# An antibody Fv against a DUF3293 protein

The target is a DUF3293 domain-containing protein from Acidobacteriota, and the sequence here may be just one domain of it. The site spans several strands, their connecting loops and parts of nearby helices, mixing charged side chains with nonpolar patches.

Target: MRCCRRPGTTSLRAELLAAYRRTEYRVDDAGYALVLRVGVPSEQLRRCHDAFGVTCSAFITAWNPRSTPTPREQNDLAMTRLEQALAAPGCRWLRGEGVDPEEEWPGEPSVLVLGLDEAAALAIARRFDQYAIVWSGADATPRLVMA

Starting design: VH: EVQLVQSGPELKKPGASVKVSCKASGYIFTSHYINWVRQAPGQGLEWMGWIDTRTGEPTYADDFKGRFVFSLDTSVSTAYLQISSLKAEDTAVYYCERRLGRRNWGQGTLVTVSS VL: DIQVTQSPSSLSASVGDRVTITCITSTDVPLSLNWYQQKPGKVPKLLISGVDYLEPGVPSRFSGSGSGTDFTLTISSLQPEDVATYYCLQLNGNSGTFGQGTKVEIK

This is the structural model for those sequences.
Amino acid sequence: MRCCRRPGTTSLRAELLAAYRRTEYRVDDAGYALVLRVGVPSEQLRRCHDAFGVTCSAFITAWNPRSTPTPREQNDLAMTRLEQALAAPGCRWLRGEGVDPEEEWPGEPSVLVLGLDEAAALAIARRFDQYAIVWSGADATPRLVMA
Amino acid sequence: EVQLVQSGPELKKPGASVKVSCKASGYIFTSHYINWVRQAPGQGLEWMGWIDTRTGEPTYADDFKGRFVFSLDTSVSTAYLQISSLKAEDTAVYYCERRLGRRNWGQGTLVTVSS
Amino acid sequence: DIQVTQSPSSLSASVGDRVTITCITSTDVPLSLNWYQQKPGKVPKLLISGVDYLEPGVPSRFSGSGSGTDFTLTISSLQPEDVATYYCLQLNGNSGTFGQGTKVEIK
């Protein structure tokens, strides 16, 4: 997940959280078109969970580790490594992108990982130097979780 | 800013070929499918198919299997539609679309086929 | 391919009226049912994605609903600038189909 600033102060944290809440976490893959927002219950996400027989999901990325602008080729490699890491536990995922509705940043390729519990999702985020994930449990309400 | 910019209008004779381009900018090109949509004069929208911009694999609607070929050049973030053996009924505006947010459609490319 | 039947083909209503447009698909569509607006002489514009998500910048008088095979676009209070043709699109991993379109006019 990408935001524009390093965390470190209360003011910077407030701006970071606001950016995450404004972000659209979009999925458009395999007949599923979802737009997730932090703190907003999603009936469409609930239907998606039911279709895959799961009760949780994680929206995660490997793009721009440490929220540092990173060359395209390195970001593509990081996303490939993320997908390889998900394959080992047998996770299913859908292609997605974190999107700025105001287009102040170009977006971040991402994946919605079905059935990945919160602890496992955080471990993956730390492995790929990501500050946060968006995780949804049984109530299908996306929540920002800091790694 | 997100933009899909298509090549200019084409005037062709029956039997010729045309290649329409759709250049994307302002987003990660390989994150989204590119859809192709046709609109004949005075008619509704027709979904022609899409191309997976990550793999290059095209999918065509039944009526567009054959003379219509989708392709990519990811190094310049561009999708292409090639139509061969043009017929008068191919006269239409051809759109590319990425189905995301604002500015998700190209401006359209008019292809006119007449003798 | 999945068939999509959109109705009505046209309608005429007064400013302030509630307008309802329906799409019926030949089989269940998970969540890839979108609504588009095309004003005369303009390119189409995405209004609603994923059945019910209102795209940024789209007026709140527009809404989408439905599930299974039955889907609806509603304009709660028709405005003069809403004169356009509206299309639904179902799009799954292997197939896409536009409805025939609904032309909306002001009386």

Every structure and binding outcome here comes from prediction, not experiment. Numbering is sequential along each chain, with no antibody scheme applied. Each step tests one mutation on the working design, the best so far.

## CDR-H3 and CDR-L2

Step 1 is heavy-chain Arg98Val, at the base of CDR-H3, where the arginine has no steady contact with the target. With this mutation, the binder's predicted hold loosens sharply, and the variant cannot be placed on the target with confidence. Direct contacts do not explain this, though the arginine may support the loop or supply useful positive charge.

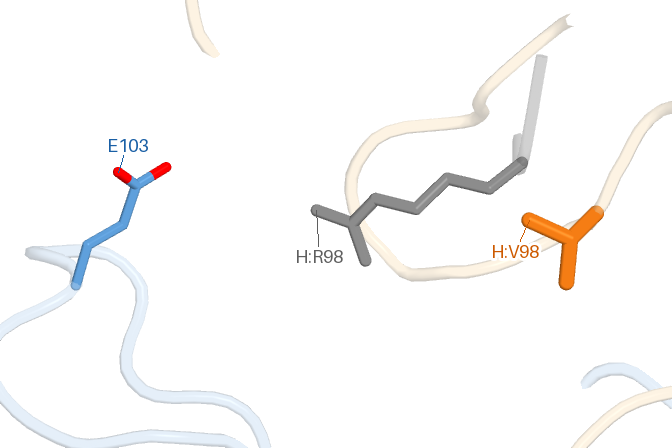
Heavy-chain Arg98Val with target Glu103, showing the old side chain in gray, the new one in orange and the target in blue. Only one of the repeated predictions is pictured each time, with dashes for its possible hydrogen bonds; the text follows the consensus of the predictions, so the two can differ.

Step 2 is light-chain Tyr53Trp in CDR-L2. The tyrosine hydrogen-bonds to target Glu24 and rests against Val35. In this variant, the modelled hold is far weaker, and no reliable binding arrangement emerges. Tryptophan lacks the hydroxyl and may be too bulky for the space.

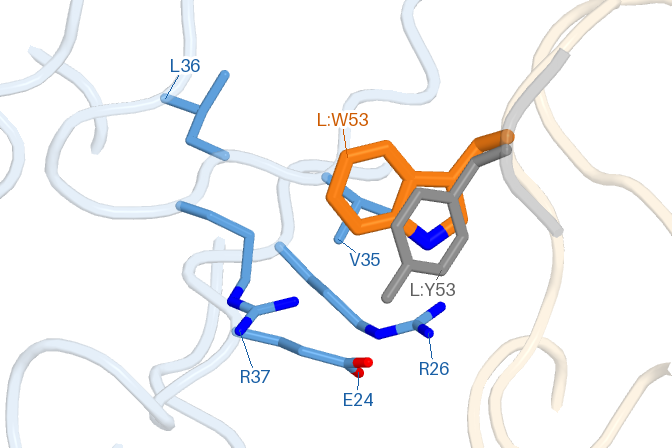
Light-chain Tyr53Trp, laid onto the earlier design's pose, with target Glu24, Arg26 and Val35.

Step 3, heavy-chain Arg99Glu, reverses the charge of a CDR-H3 residue that forms a salt bridge with target Asp28. The predicted outcome is a large loss of binding. The glutamate still lies against Asp28, so attraction probably turns to repulsion, which new contacts from CDR-H1 and CDR-H2 do not offset. The starting sequence remains the working design.

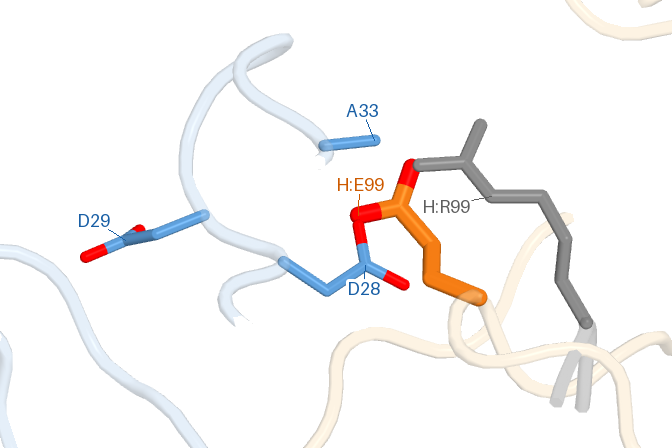
Heavy-chain Arg99Glu with target Asp28, Asp29 and Ala33.

## CDR-L3 and CDR-H1

Step 4 is light-chain Gly93Pro in CDR-L3, where the glycine only grazes target Gly31. Against the working design, it likely wins on predicted binding, and it is carried forward. The proline sits against target Ala30, while heavy-chain Leu100 gains contact with target Arg95 and Glu97. The ring probably stiffens CDR-L3 and offers a nonpolar face to this small target turn.

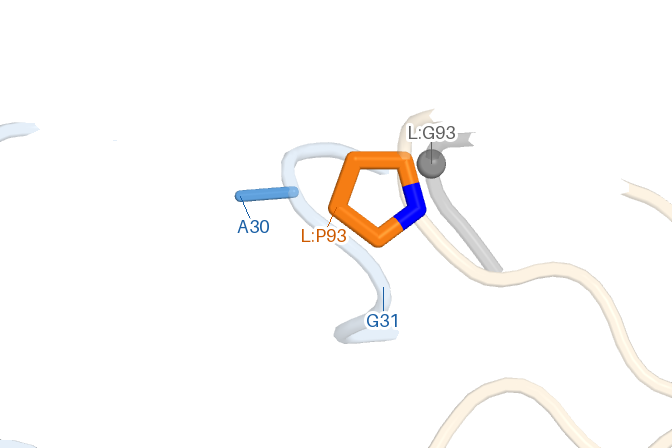
Light-chain Gly93Pro with target Ala30 and Gly31.

Step 5 is heavy-chain Ser31Asn in CDR-H1, where the serine touches target Pro109. Given this mutation, the binder is expected to bind better, so it joins the working design. Asparagine keeps the Pro109 contact, reaches target Arg95 and hydrogen-bonds to the backbone of Gly96. Its longer amide side chain seems to span a gap that serine cannot.

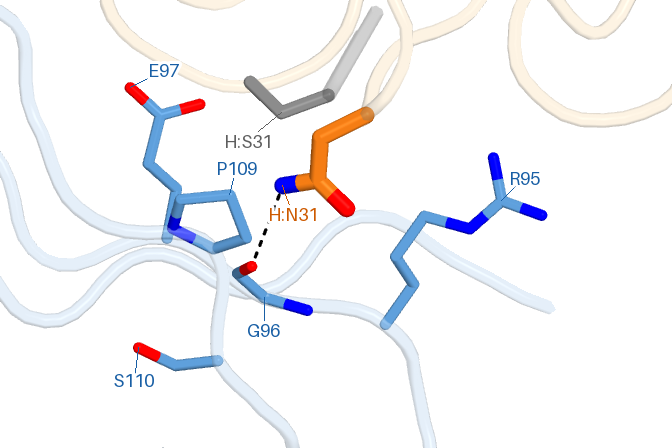
Heavy-chain Ser31Asn with target Arg95, Gly96, Glu97 and Pro109.

## The tip of CDR-H3

Step 6 is heavy-chain Gly101Phe. The glycine lightly brushes target Arg26, Glu97 and Val99. With phenylalanine, the computed hold loosens greatly. The ring settles against Arg26 and Val99, but heavy-chain Leu100 loses target Gly96 and Glu97. The added bulk, or the loss of glycine's backbone freedom, probably shifts the loop out of its seat.

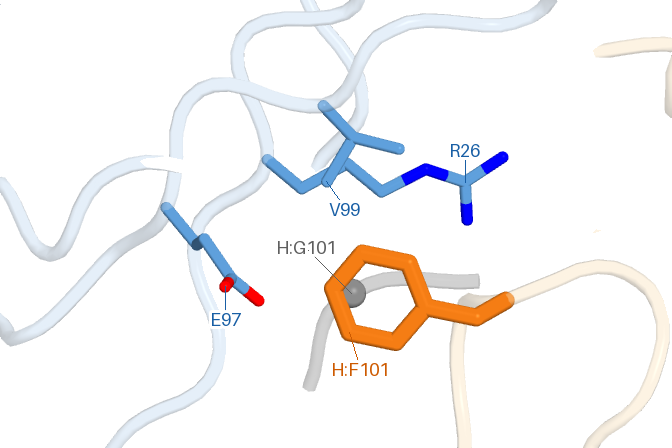
Heavy-chain Gly101Phe, with the old binder laid onto the new pose, beside target Arg26, Glu97 and Val99.

Step 7 is heavy-chain Arg102His. The arginine touches target Val99 and hydrogen-bonds to the backbone of Pro101, but lies near the like-charged Arg26. In this variant, the predicted hold is essentially unchanged. Histidine hydrogen-bonds to target Glu24 and Glu103 and lies against Val99, Pro101 and Glu103. One set of polar contacts appears to replace another of similar value, and the working design keeps arginine.

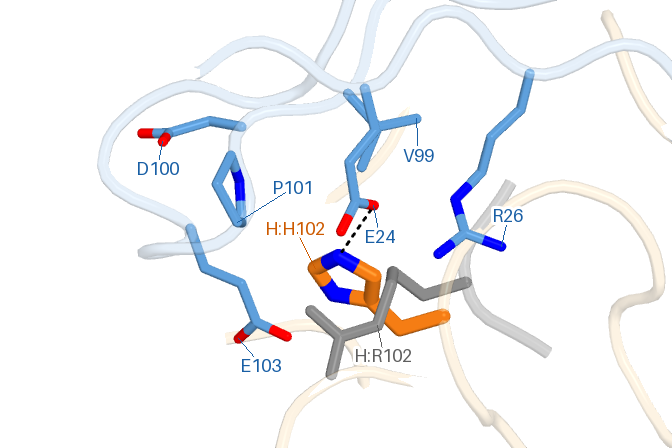
Heavy-chain Arg102His with target Glu24, Arg26, Val99, Pro101 and Glu103.

## CDR-H1 beside target Asp29

Step 8 is heavy-chain Tyr33Trp. The tyrosine hydrogen-bonds to target Asp29 and leans on Arg95. The modelled outcome is a loss of binding, and the mutation is dropped. Tryptophan keeps the Arg95 contact but not the hydrogen bond, while heavy-chain Ile28 leaves target Pro109 and heavy-chain Leu100 leaves target Val27. The tyrosine hydroxyl probably suits the carboxylate, and the larger ring may disturb neighbouring residues.

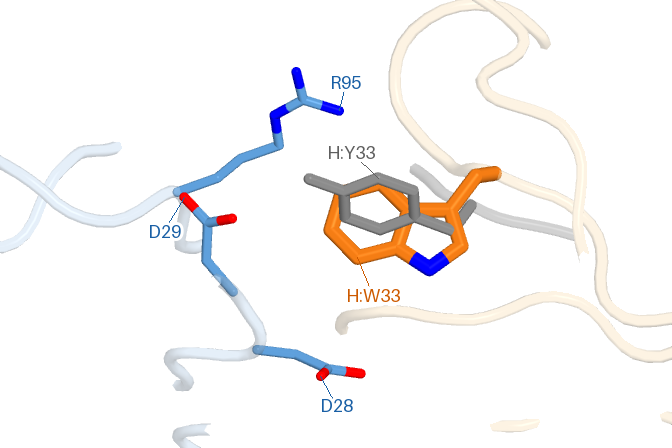
Heavy-chain Tyr33Trp with target Asp28, Asp29 and Arg95.

## The light-chain loops

Step 9 is light-chain Pro56Arg, in CDR-L2, where the proline makes only glancing contact with target Glu24 and Arg26. Against the working design, it likely ties on predicted binding. The arginine reaches target Pro101, and heavy-chain Arg102 gains a salt bridge to target Glu103. These peripheral contacts may be too exposed to add much, and proline stays.

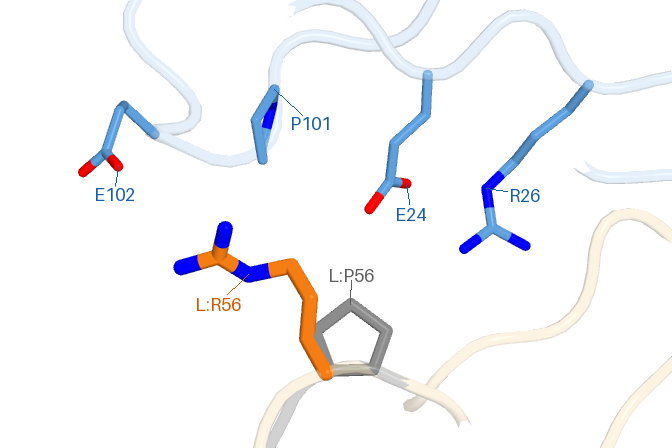
Light-chain Pro56Arg with target Glu24, Arg26, Pro101 and Glu102.

Step 10 is light-chain Tyr53Val. In the current model, the tyrosine rests on target Val35. Given valine, the binder is expected to bind worse. Valine touches target Val35 and Gln44, but light-chain Pro30 leaves target Tyr32, and hydrogen bonds from the light-chain backbone to target Gly31 and Arg47 disappear. With both a larger and a smaller residue faring worse, tyrosine may be the size that seats the light chain best.

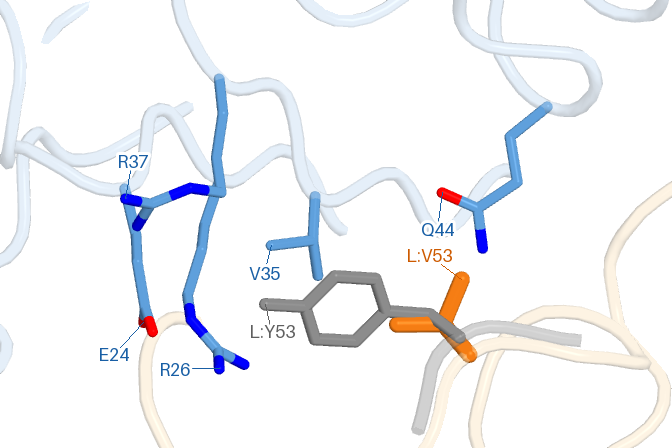
Light-chain Tyr53Val with target Glu24, Val35 and Gln44.

Step 11 is light-chain Leu31Tyr in CDR-L1. The leucine nestles among target Tyr32, Gln44, Arg47 and Cys48, and its backbone hydrogen-bonds to that of target Gly31. With tyrosine, the predicted hold loosens. Of those contacts only Tyr32 remains, and light-chain Pro30 and Ser32 also let go of target Gly31. The long, rigid ring probably fits the hollow poorly and lifts the loop away.

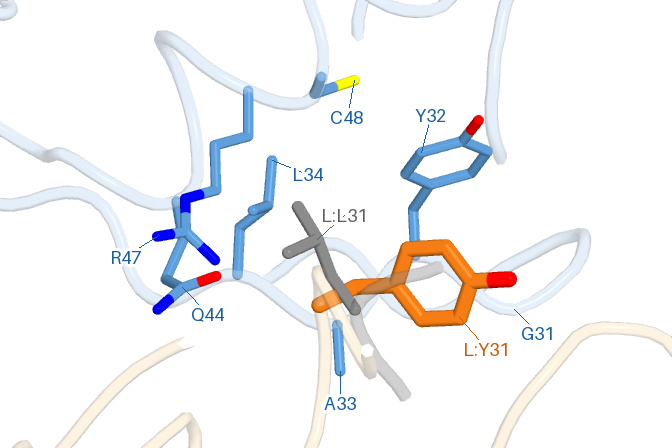
Light-chain Leu31Tyr with target Gly31, Tyr32, Gln44, Arg47 and Cys48.

Step 12 is light-chain Asn92Thr in CDR-L3, where the asparagine scarcely meets target Gly31. In this variant, the computed hold is about the same. Threonine is just as marginal a contact, which suggests that the side chain contributes little here. The working design is unchanged.

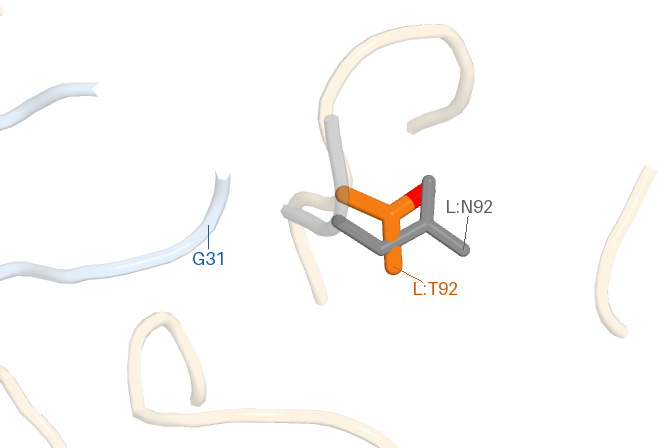
Light-chain Asn92Thr with target Gly31.

## The heavy chain on the target's strands

Step 13 is heavy-chain Leu100Phe in CDR-H3. The leucine lies across target Arg26, Val27 and Asp28 on one strand and Arg95, Gly96 and Glu97 on another. The predicted outcome is a loss of binding. Phenylalanine retains only Asp28 and Arg95, perhaps because a flat ring cannot settle between the strands as branched leucine does.

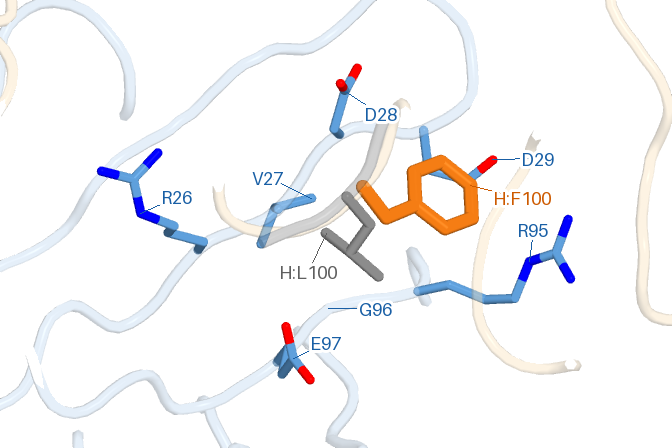
Heavy-chain Leu100Phe with target Arg26, Val27, Asp28, Arg95, Gly96 and Glu97.

Step 14 is heavy-chain His32Ser in CDR-H1, where the histidine hydrogen-bonds to target Glu97. Against the working design, it likely wins on predicted binding, and it is kept. The Glu97 bond goes, and the serine's backbone hydrogen-bonds to target Arg95. A smaller side chain may let the loop approach more closely and leave Glu97 available to other binder residues.

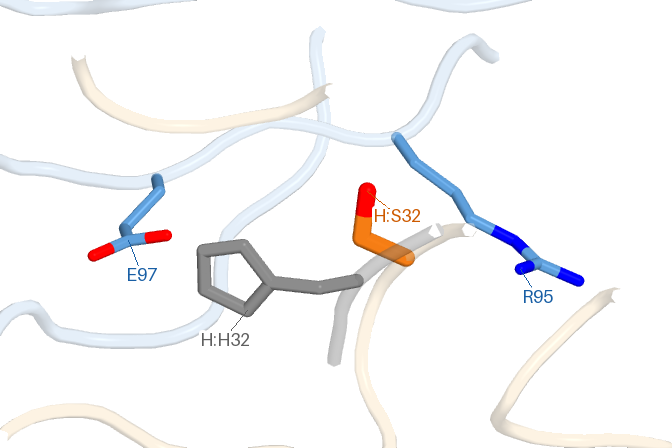
Heavy-chain His32Ser with target Arg95 and Glu97.

Step 15 tries heavy-chain Leu100Phe again, now with heavy-chain Ser32 present. The leucine touches target Arg26, Val27, Asp28, Gly96 and Glu97. Given phenylalanine, the binder is expected to bind worse. The ring contacts target Asp28, Arg95, Gly96 and Glu97, but again misses Arg26 and Val27, and light-chain Ser49 loses its backbone hydrogen bond to target Gln44. The repeat suggests that leucine's shape matters, and leucine stays.

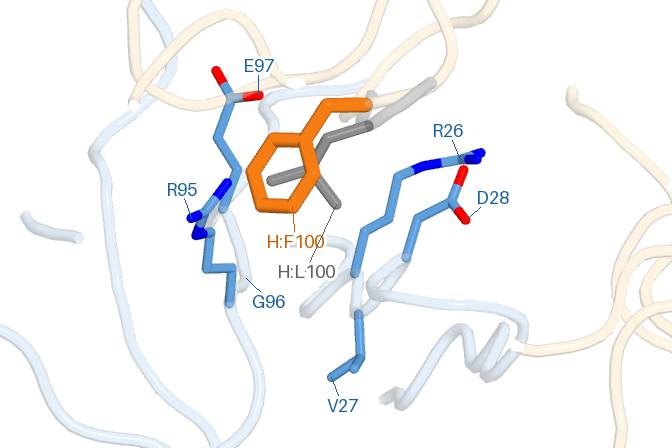
Heavy-chain Leu100Phe with target Arg26, Val27, Asp28, Arg95, Gly96 and Glu97.

Step 16 is heavy-chain Arg98Gly. In the working design, this arginine now forms a salt bridge with target Glu97. With glycine, the modelled hold loosens, so the mutation is not kept. Glycine has no lasting target contact, and other CDR-H3 links to target Glu24, Arg26 and Glu97 are lost. Since valine also fared badly when no bridge was present, the arginine probably helps organize the loop as well as pairing with Glu97.

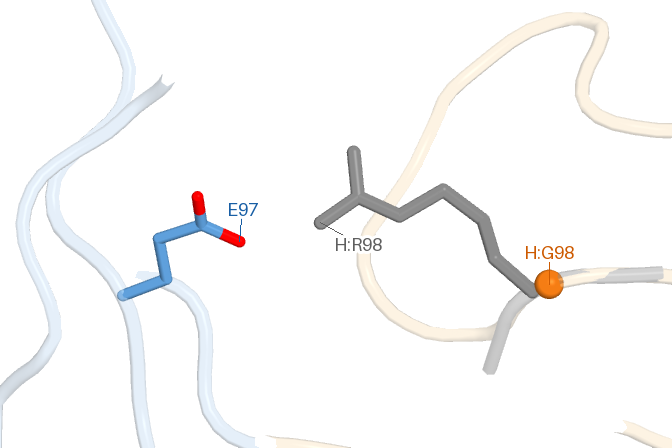
Heavy-chain Arg98Gly with target Glu97.

## The resulting interface

The best design is the one from step 14, carrying light-chain Gly93Pro with heavy-chain Ser31Asn and His32Ser. It is predicted to bind far better than the start, and its interface is modelled with confidence.

Final design: VH: EVQLVQSGPELKKPGASVKVSCKASGYIFTNSYINWVRQAPGQGLEWMGWIDTRTGEPTYADDFKGRFVFSLDTSVSTAYLQISSLKAEDTAVYYCERRLGRRNWGQGTLVTVSS VL: DIQVTQSPSSLSASVGDRVTITCITSTDVPLSLNWYQQKPGKVPKLLISGVDYLEPGVPSRFSGSGSGTDFTLTISSLQPEDVATYYCLQLNPNSGTFGQGTKVEIK

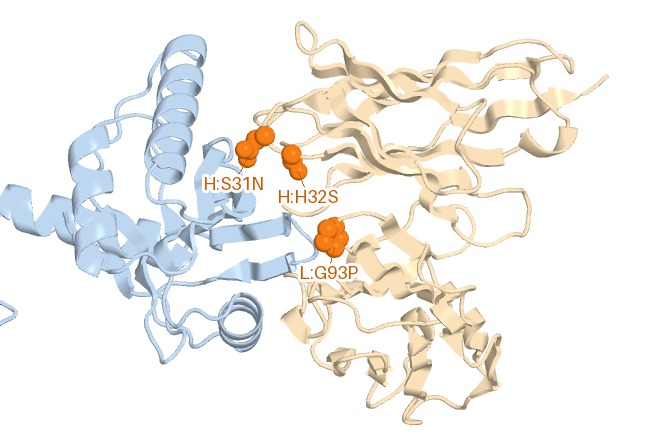
The whole final complex, with the target in pale blue, the binder in pale orange and the side chains that differ from the start as orange spheres.

The predictions favor a basic CDR-H3 facing the target's acidic residues, with heavy-chain Arg98 at target Glu97 and heavy-chain Arg99 at target Asp28. Heavy-chain position 100 prefers leucine across the strands, and position 101 prefers glycine, while position 102 accepts arginine or histidine. In CDR-H1, the models favor Asn31 and a small Ser32 along target Arg95 and Gly96, with heavy-chain Tyr33 bonding to target Asp29.

On the light chain, they favor Leu31 in the hollow beside target Tyr32, Tyr53 over target Val35, and Pro93 against target Ala30. Light-chain positions 56 and 92 tolerate the substitutions tried. Salt bridges from heavy-chain Asp52 and Arg54 to target Arg95 and Glu83, and from light-chain Glu55 to target Arg26, appear in both the starting and final models, but their value is untested.

The predictions argue against an acid facing target Asp28, against removing heavy-chain Arg98, and against shrinking light-chain Tyr53 to valine. They also argue against extra aromatic bulk, which lowers predicted binding everywhere it is tried. This surface appears to favor compact side chains that let the binder's loops lie close enough for backbone hydrogen bonds.